# Side-chain swaps in a minibinder against a Phlebotomus collectin-43-like protein

Target, collectin-43-like from Phlebotomus: MKFLYVFLLLIIKEHSALDFEVHTLQNKTIHISQEKLDWYEAISTCEDNGLEMVTIKSKEEDRAIHQVIKDMNSEILIGGFRFDREDIWRWDNDRTALDYTNWDSGEPKQESSDEPRIYCIFMKPSDGHWKSKWCAEEAIFICQNSDENSKDLEI

Starting minibinder: MSEEEEVIKRYEEIKKDLESIALLLKKVAPELSEIPDIPPELLSNPEYLEEIIKDPDEKGKKVVKKLAELYVWYAKELEKAEKKLEEIIKKKQ

Predicted structure:
């Protein structure tokens, strides 16, 4: 029993030692990964650190996040997803359908596959516009602080 | 669009999403393909998932966990849409 707890703590400590660049925006704090992961691994990494994948629900949030990422050299994974058989995009953290969007010209692309896929949102550093790509593609990703009410109550 | 048409549209959209999640689950965990009527309550049970999924790696566990979570959420949304549709049918006789 004691060895299992110590072993588990070491695993949690090592996992949570992943470096993030932390930025405080007007309405939220965001955490930018230093490593590229796919959507499933990114979600798990955010959650292991008491965070959630970032959402962008207003033009103001979009501009603020773009200002942070504008000098990066790769596309940035954010928290929106869609199934290949439906056109509804949702934020993973609260399952709400997207209202505000900032799709690049010609996006989101309507791609078909022989097998079902989940598509994710990738933000371009150059202009902040969004692209639709397969969630299995690895990228730098952004977490945000979880709902403060829920996390505060658990502390 | 009428209220009835909106409820039917929402019901059909949820069904499509649920079917897509089920297909993805079947691909990642083929053992689930033999149990198409698994109650959502069982998919939210981590002990059940560990029992039926043979030798998953750590990434596979994360994929299955997420897909099962989505399946449970969409199954609950389908129940809500079904109840709304039943209410509309009862009012029309």
């Amino acid at each position: 029993m004691k060895f299992l707890y110590v072993f588990l703590l070491l695993i949690i400590k090592e996992h949570s030692a992943l470096d993030f660049e932390v930025h405080t925006l007007q309405n939220k704090t965001i955490h930018i990964s230093q490593e590229k992961l796919d959507w499933y691994e990114a979600i798990s990494t955010c959650e292991d650190n008491g965070l959630e994948m970032v959402t962008i629900k207003s033009k103001e949030e979009d501009r603020a996040i773009h200002q942070v990422i504008k000098d990066m050299n790769s596309e940035i994974l954010i928290g929106g997803f869609r199934f290949d058989r439906e056109d509804i995009w949702r934020w993973d953290n609260d399952r709400t359908a997207l209202d505000y969007t900032n799709w690049d010209s010609g996006e989101p692309k309507q791609e078909s596959s022989d097998e079902p896929r989940i598509y994710c949102i990738f933000m371009k550093p150059s202009d902040g516009h969004w692209k639709s790509k397969w969630c299995a593609e690895e990228a730098i990703f952004i977490c945000q602080n979880s709902d403060e009410n829920s996390k505060d109550l658990e502390i | 669009m009428s209220e009835e048409e909106e409820v039917i549209k929402r019901y059909e959209e949820i069904k499509k999403d649920l079917e897509s999640i089920a297909l993805l689950l079947k691909k990642v965990a083929p053992e689930l393909s033999e149990i198409p009527d698994i109650p959502p309550e069982l998919l939210s049970n981590p002990e059940y998932l560990e029992e039926i999924i043979k030798d998953p790696d750590e990434k596979g566990k994360k994929v299955v966990k997420k897909l099962a979570e989505l399946y449970v959420w969409y199954a609950k949304e389908l129940e809500k849409a079904e109840k709304k549709l039943e209410e509309i049918i009862k009012k029309k006789q």

All structures, and the binding outcomes judged from them, are computed rather than measured.

## Contacts around target P116, F81 and D92

The first design makes the swap L24F in binder helix 1, where the leucine rests against target P116 and I118. It ranks worse than the starting sequence, which remains the reference, the best design so far and the one on which new swaps are made. The phenylalanine keeps both contacts and adds target R117, while binder K59 gains a salt bridge to target E138 and binder L70 reaches target F83. These gains do not explain the result, though the ring may fit less comfortably than leucine.

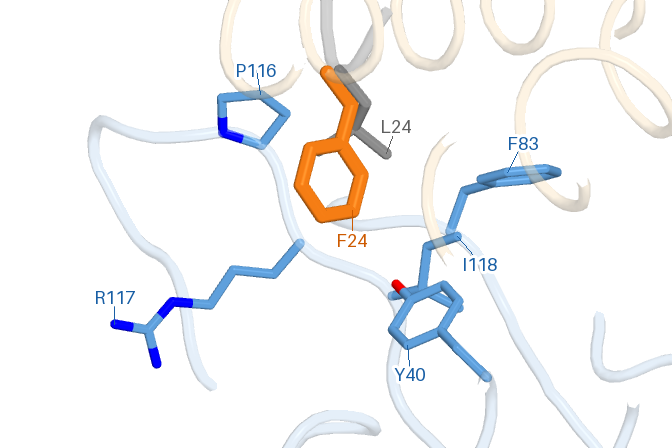
Binder swap L24F with target Y40, F83, P116, R117 and I118, showing the old side chain in gray, the new one in orange and target residues in blue. Throughout, dashed lines are the polar contacts of just the one model drawn; a bond that most other predictions lack is treated as absent in the text.

K27N+L70Q alters both contacting helices. Binder K27, in helix 1, forms a salt bridge with target E115, and binder L70, in helix 5, lies against target F81 and R95. The pair is predicted to be strongly deleterious, and the binder can no longer be placed reliably. Removing a charge pair and putting a polar amide against an aromatic surface could each be costly, but their effects cannot be separated.

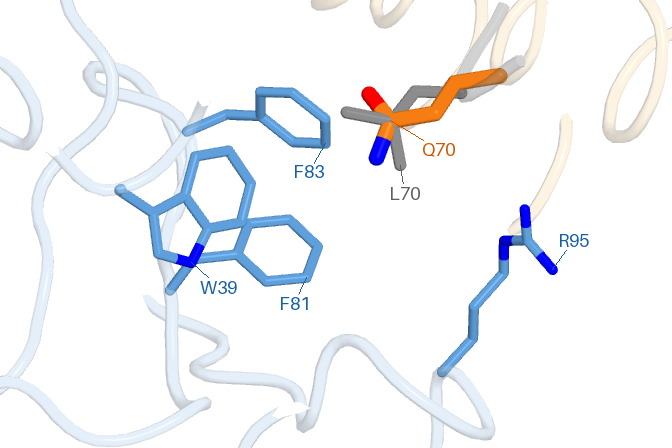
Binder swap L70Q with target W39, F81, F83 and R95.

K66H replaces a helix 5 lysine that touches target W39, Y40 and I43 and pairs with target D92, close to the like charge of target R95. The swap is computed to be unfavorable. Histidine retains the W39 and I43 contacts but loses Y40 and forms only a hydrogen bond to D92. The salt bridge from binder E69 to target R95 also disappears. Lysine probably suits this site because its long aliphatic stem can cross the hydrophobic residues and still deliver a charge to the aspartate.

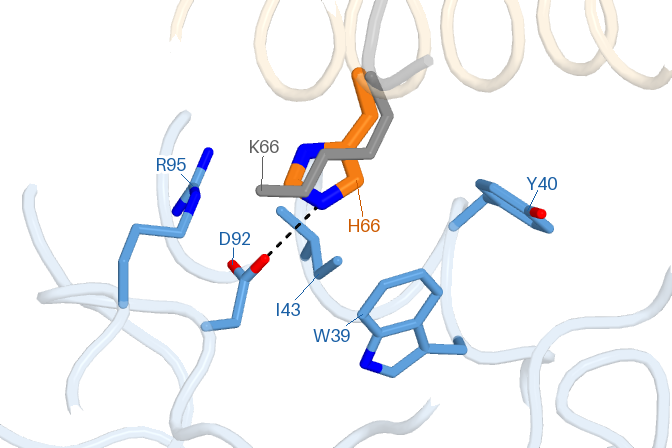
Binder swap K66H with target W39, Y40, I43, D92 and R95.

## Helix 5, from target F83 to target S44

Further along helix 5, Y74V replaces a tyrosine that contacts target F83 and hydrogen-bonds to target R90. This design ranks better and becomes the reference. Valine gives up the hydrogen bond but stays against F83. Binder W73 now also reaches F83, binder L70 meets target W39, and binder E69 is no longer close to the like charge of target D92. The smaller side chain may let its neighbors settle onto the aromatic surface, outweighing the lost polar bond.

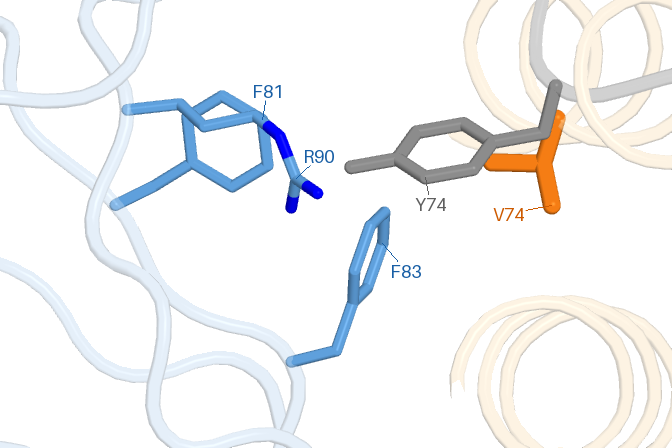
Binder swap Y74V with target F81, F83 and R90.

Binder V63 leans on target Y40, and the next design introduces V63N. The predicted effect is neutral, so valine stays. Asparagine touches the same tyrosine, which suggests that this contact does not require a strictly nonpolar partner.

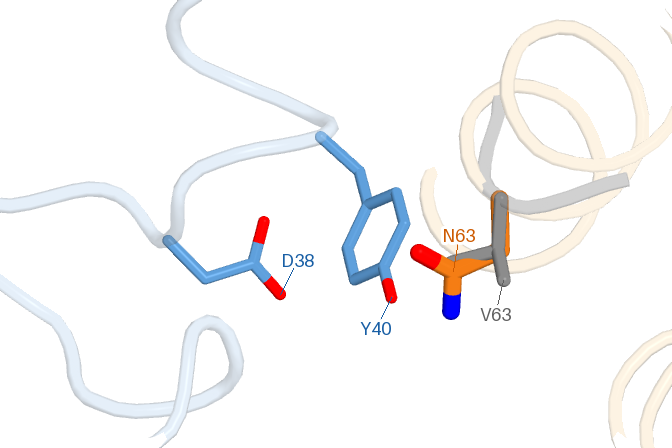
Binder swap V63N with target D38 and Y40.

At the adjacent position, K62Y replaces a lysine that lies against target E41 and S44 in the reference. The design ranks far worse and yields no dependable binding geometry. A rigid aromatic ring may be hard to accommodate by these polar residues, but there are no reliable contacts to confirm this.

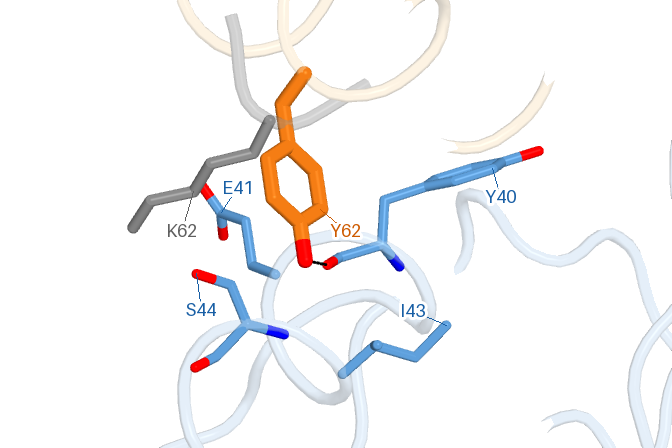
Binder swap K62Y with target Y40, E41, I43 and S44.

## The target loops bearing P116 and R95

In helix 1, L23F enlarges a leucine whose only partner is target P116. The swap is predicted to be beneficial and joins Y74V in the reference. Phenylalanine spans target E115 and P116, and binder S20 comes into contact with the proline as binder L24 loses it. Aromatic rings often sit well against proline, and broader coverage of this loop is a plausible source of the gain.

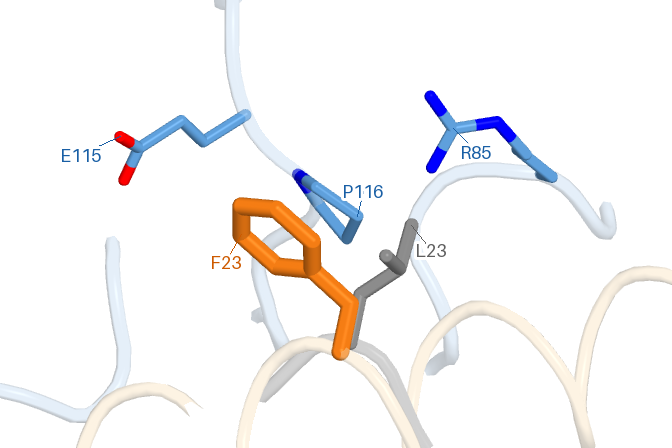
Binder swap L23F with target R85, E115 and P116.

W73Y exchanges one aromatic residue for another in helix 5, where the tryptophan now touches target F83, R90 and R95. It is computed to be highly unfavorable, with no trustworthy placement of the binder. The broad indole probably bridges the phenylalanine and the arginines in a way that the single ring of tyrosine cannot.

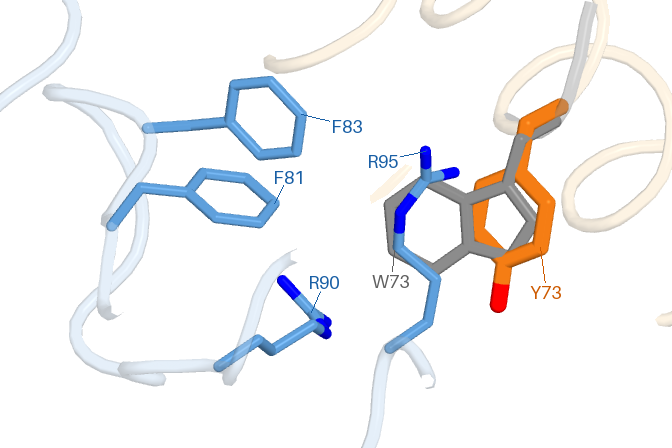
Binder swap W73Y, overlaid on the earlier design's pose, with target F81, F83, R90 and R95.

K66S returns to the lysine that runs past target W39, Y40 and I43 to reach target D92. This design ranks far worse than the reference. Serine makes no persistent contact and the binder shifts, losing the salt bridges from its K59 and E69 to target D38 and R95, along with the packing of its K27 against target E115. Together with K66H, this suggests that lysine's reach and charge help hold the whole binder in position.

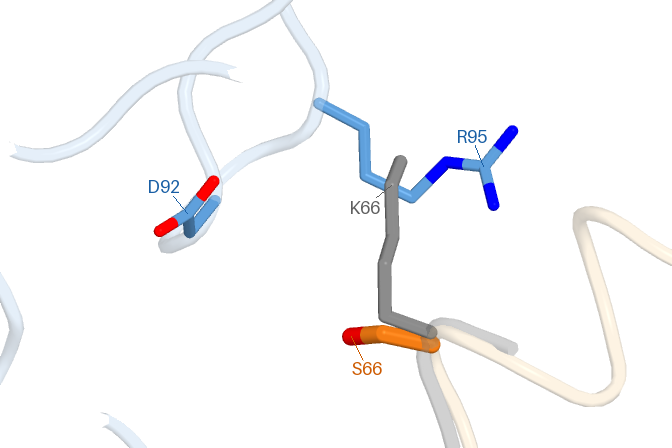
Binder swap K66S with target D92 and R95, the old binder overlaid on the new pose.

## Helix 1 at target E86 and I118, with distant binder positions

D17I+A75V combines swaps in helices 1 and 5. Binder D17 touches target F83 and E86, bringing two negative charges together, whereas binder A75 has no regular partner on the target. The combination is predicted to be neutral and is not kept. Isoleucine contacts the same residues without the repulsion, and valine stays off the target. Binder L24 regains target P116 while binder K27 loses its packing against target E115, so small gains and losses may cancel.

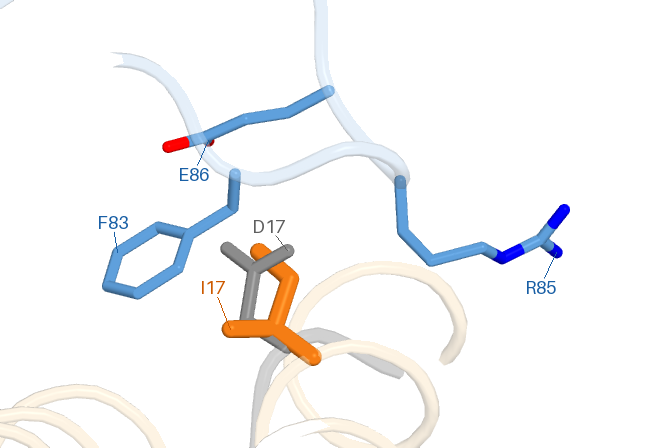
Binder swap D17I with target F83, R85 and E86.

F23L+L24F moves the aromatic ring one position along helix 1. In the reference, binder F23 covers target E115 and P116, and binder L24 touches target I118. The exchange is computed to be strongly unfavorable. The restored leucine reaches only P116, while the new phenylalanine meets target P116, R117 and I118. Both swaps probably contribute, since one undoes an earlier gain and the other ranks worse on its own.

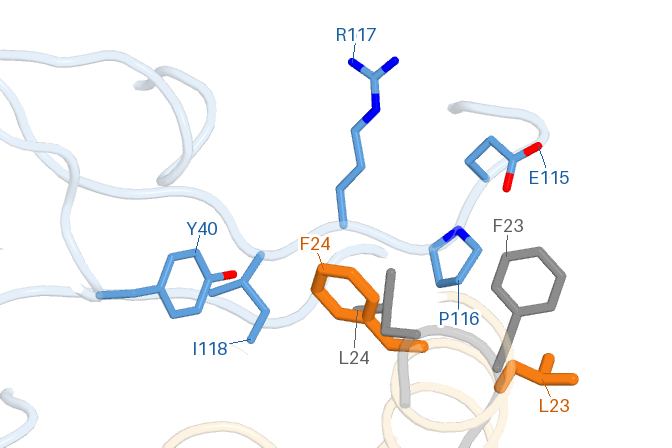
Binder swaps F23L+L24F with target Y40, E115, P116, R117 and I118.

L24F+K76E leaves binder F23 in place, changing the leucine beside target I118 and a helix 5 lysine with no lasting target contact. The design ranks far worse. The new phenylalanine only grazes target Y40 and P116, and the glutamate finds no partner. Binder K27 loses its packing against target E115, and binder K65 its salt bridge to target E47. A poor fit at position 24 would agree with the earlier designs, although the charge reversal may also matter.

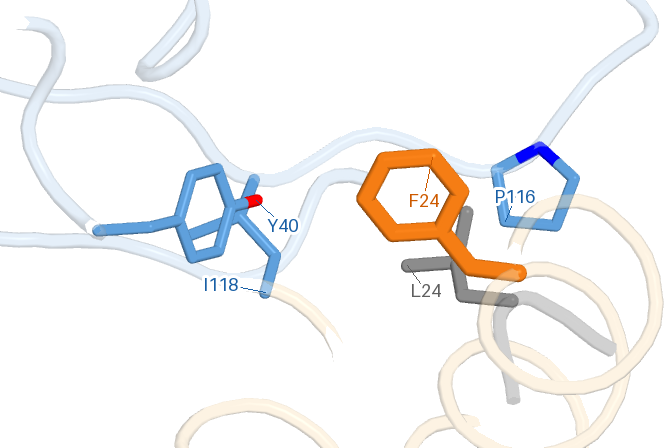
Binder swap L24F with target Y40, P116 and I118.

D17I+K59D alters the aspartate next to target F83 and E86, together with a helix 5 lysine that forms salt bridges to target D38 and E41. The prediction is strongly deleterious, and the bound arrangement is left uncertain. Because D17I is tolerated alongside A75V, the likelier cause is K59D, which would face two target carboxylates with a third. It is not tested alone, however.

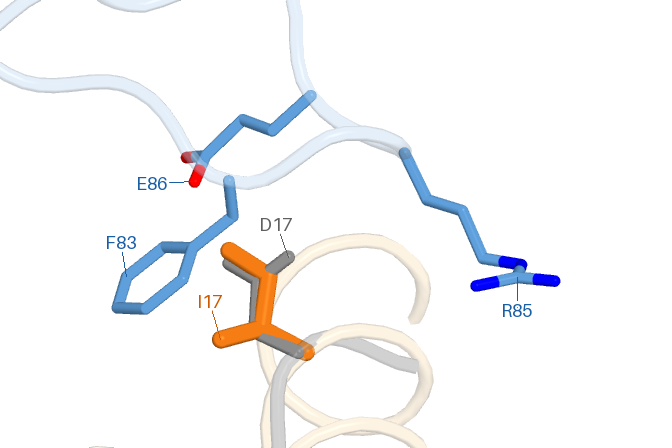
Binder swap D17I, overlaid on the earlier design's pose, with target F83, R85 and E86.

D17I+P56L pairs the same swap beside target F83 and E86 with one at a binder loop proline that makes no sustained target contact. The design ranks better, and both swaps enter the reference. Isoleucine again touches F83 and E86, while the new leucine stays off the target. Binder L24 recovers target P116, but binder K65 loses its salt bridge to target E47 and binder E69 approaches the like charge of target D92. Relief of repulsion at E86 may help, as may a changed loop conformation. Neither swap is isolated, and the contacts do not clearly explain the difference from D17I+A75V.

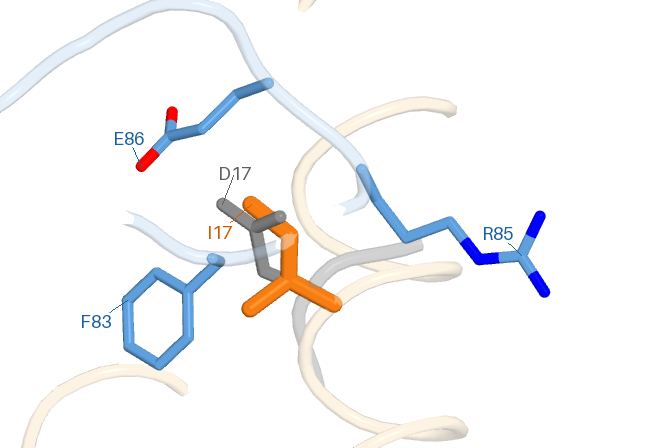
Binder swap D17I beside target F83, R85 and E86.

## Helix 5 around target Y40

V63I lengthens the binder valine that rests on target Y40. The design ranks about level with the reference, which is retained. Isoleucine finds no new partner, and, as with asparagine, the site appears indifferent to a modest change of side chain.

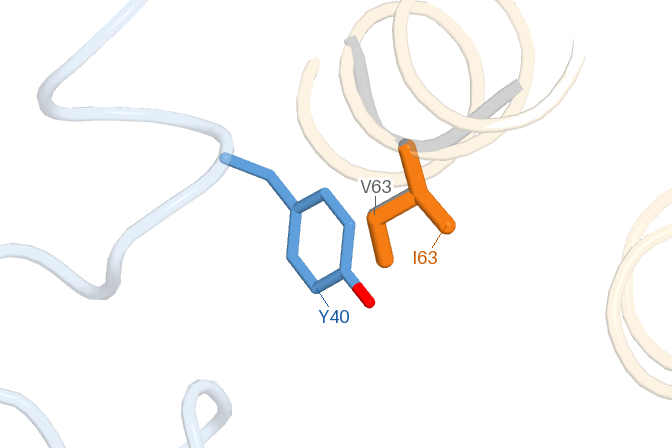
Binder swap V63I with target Y40.

One helical turn away, L67Y replaces a leucine that also touches target Y40. The swap is computed to be neutral and is not carried forward. Tyrosine keeps that contact, adds a hydrogen bond to Y40 and reaches target I118. Meanwhile, binder K16 parts from target R85 and binder L70 from target W39, losses that may offset the new interactions.

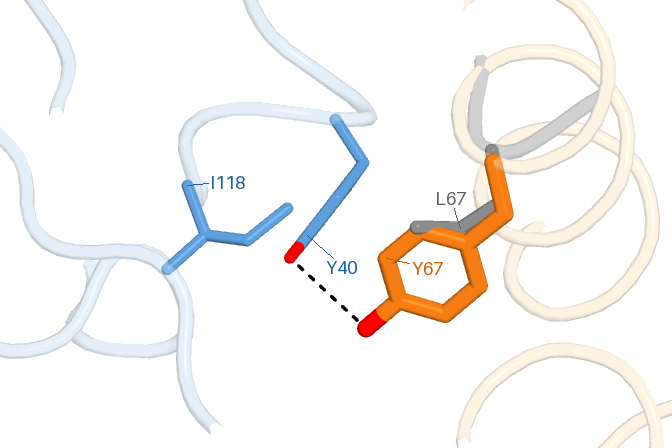
Binder swap L67Y with target Y40 and I118.

K62I revisits the binder lysine lying against target E41 and S44. Its predicted effect is neutral, leaving the reference unchanged. Isoleucine touches target Y40 and S44, binder K59 gains a salt bridge to target E41, and binder L24 loses target P116. The charge at position 62 thus seems dispensable, and the K62Y result more likely reflects the size or shape of tyrosine.

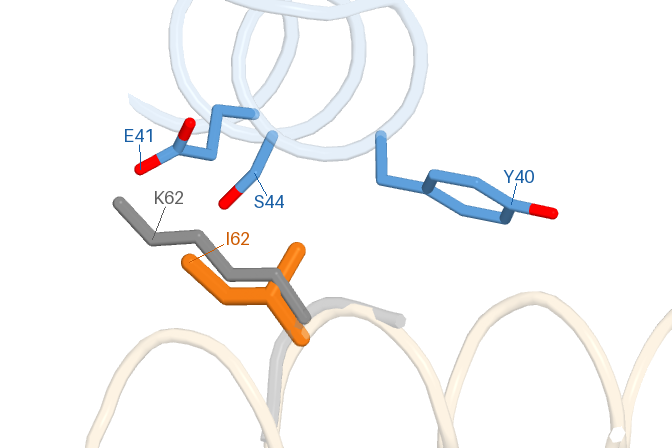
Binder swap K62I with target Y40, E41 and S44.

## The interface as a whole

The best design carries D17I+L23F+P56L+Y74V. It ranks far better than the starting minibinder, and its interface is predicted with confidence.

Final sequence: MSEEEEVIKRYEEIKKILESIAFLLKKVAPELSEIPDIPPELLSNPEYLEEIIKDLDEKGKKVVKKLAELYVWVAKELEKAEKKLEEIIKKKQ

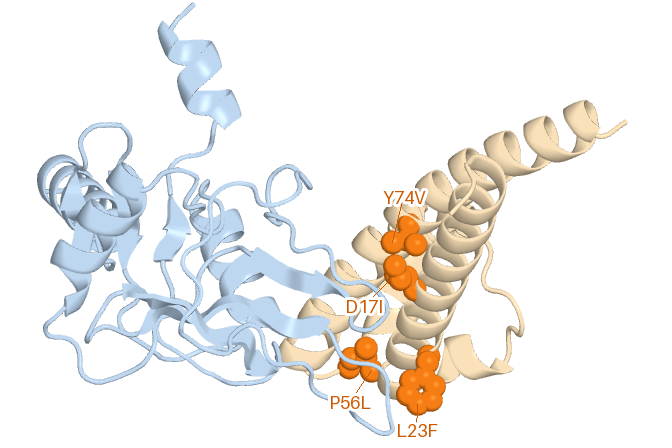
The final complex, with the target in pale blue, the binder in pale orange and side chains that differ from the start as orange spheres.

The predictions favor a binder that covers target W39, Y40, F81 and F83 with nonpolar side chains and meets the nearby acidic residues with lysines. On helix 5, the clearest requirements are a long, positively charged residue at 66, reaching target D92, and tryptophan at 73, spanning target F83, R90 and R95. Compact valine is preferred to tyrosine at 74. Paired swaps also support, less directly, keeping binder L70 on the aromatic surface, binder K59 by target D38 and E41, and binder K27 by target E115.

On helix 1, the predictions favor phenylalanine at 23 over target P116, with leucine at 24 against target I118. Isoleucine at 17 avoids a like charge beside target E86, but is computed to be favorable only in the design that also carries P56L. Binder positions 62, 63 and 67 tolerate some variation without predicted gain. The changes to avoid are phenylalanine at 24, tyrosine at 62 or 73, histidine or serine at 66 and, on the weaker evidence of paired swaps, an acid at 59 or polar amides at 27 and 70.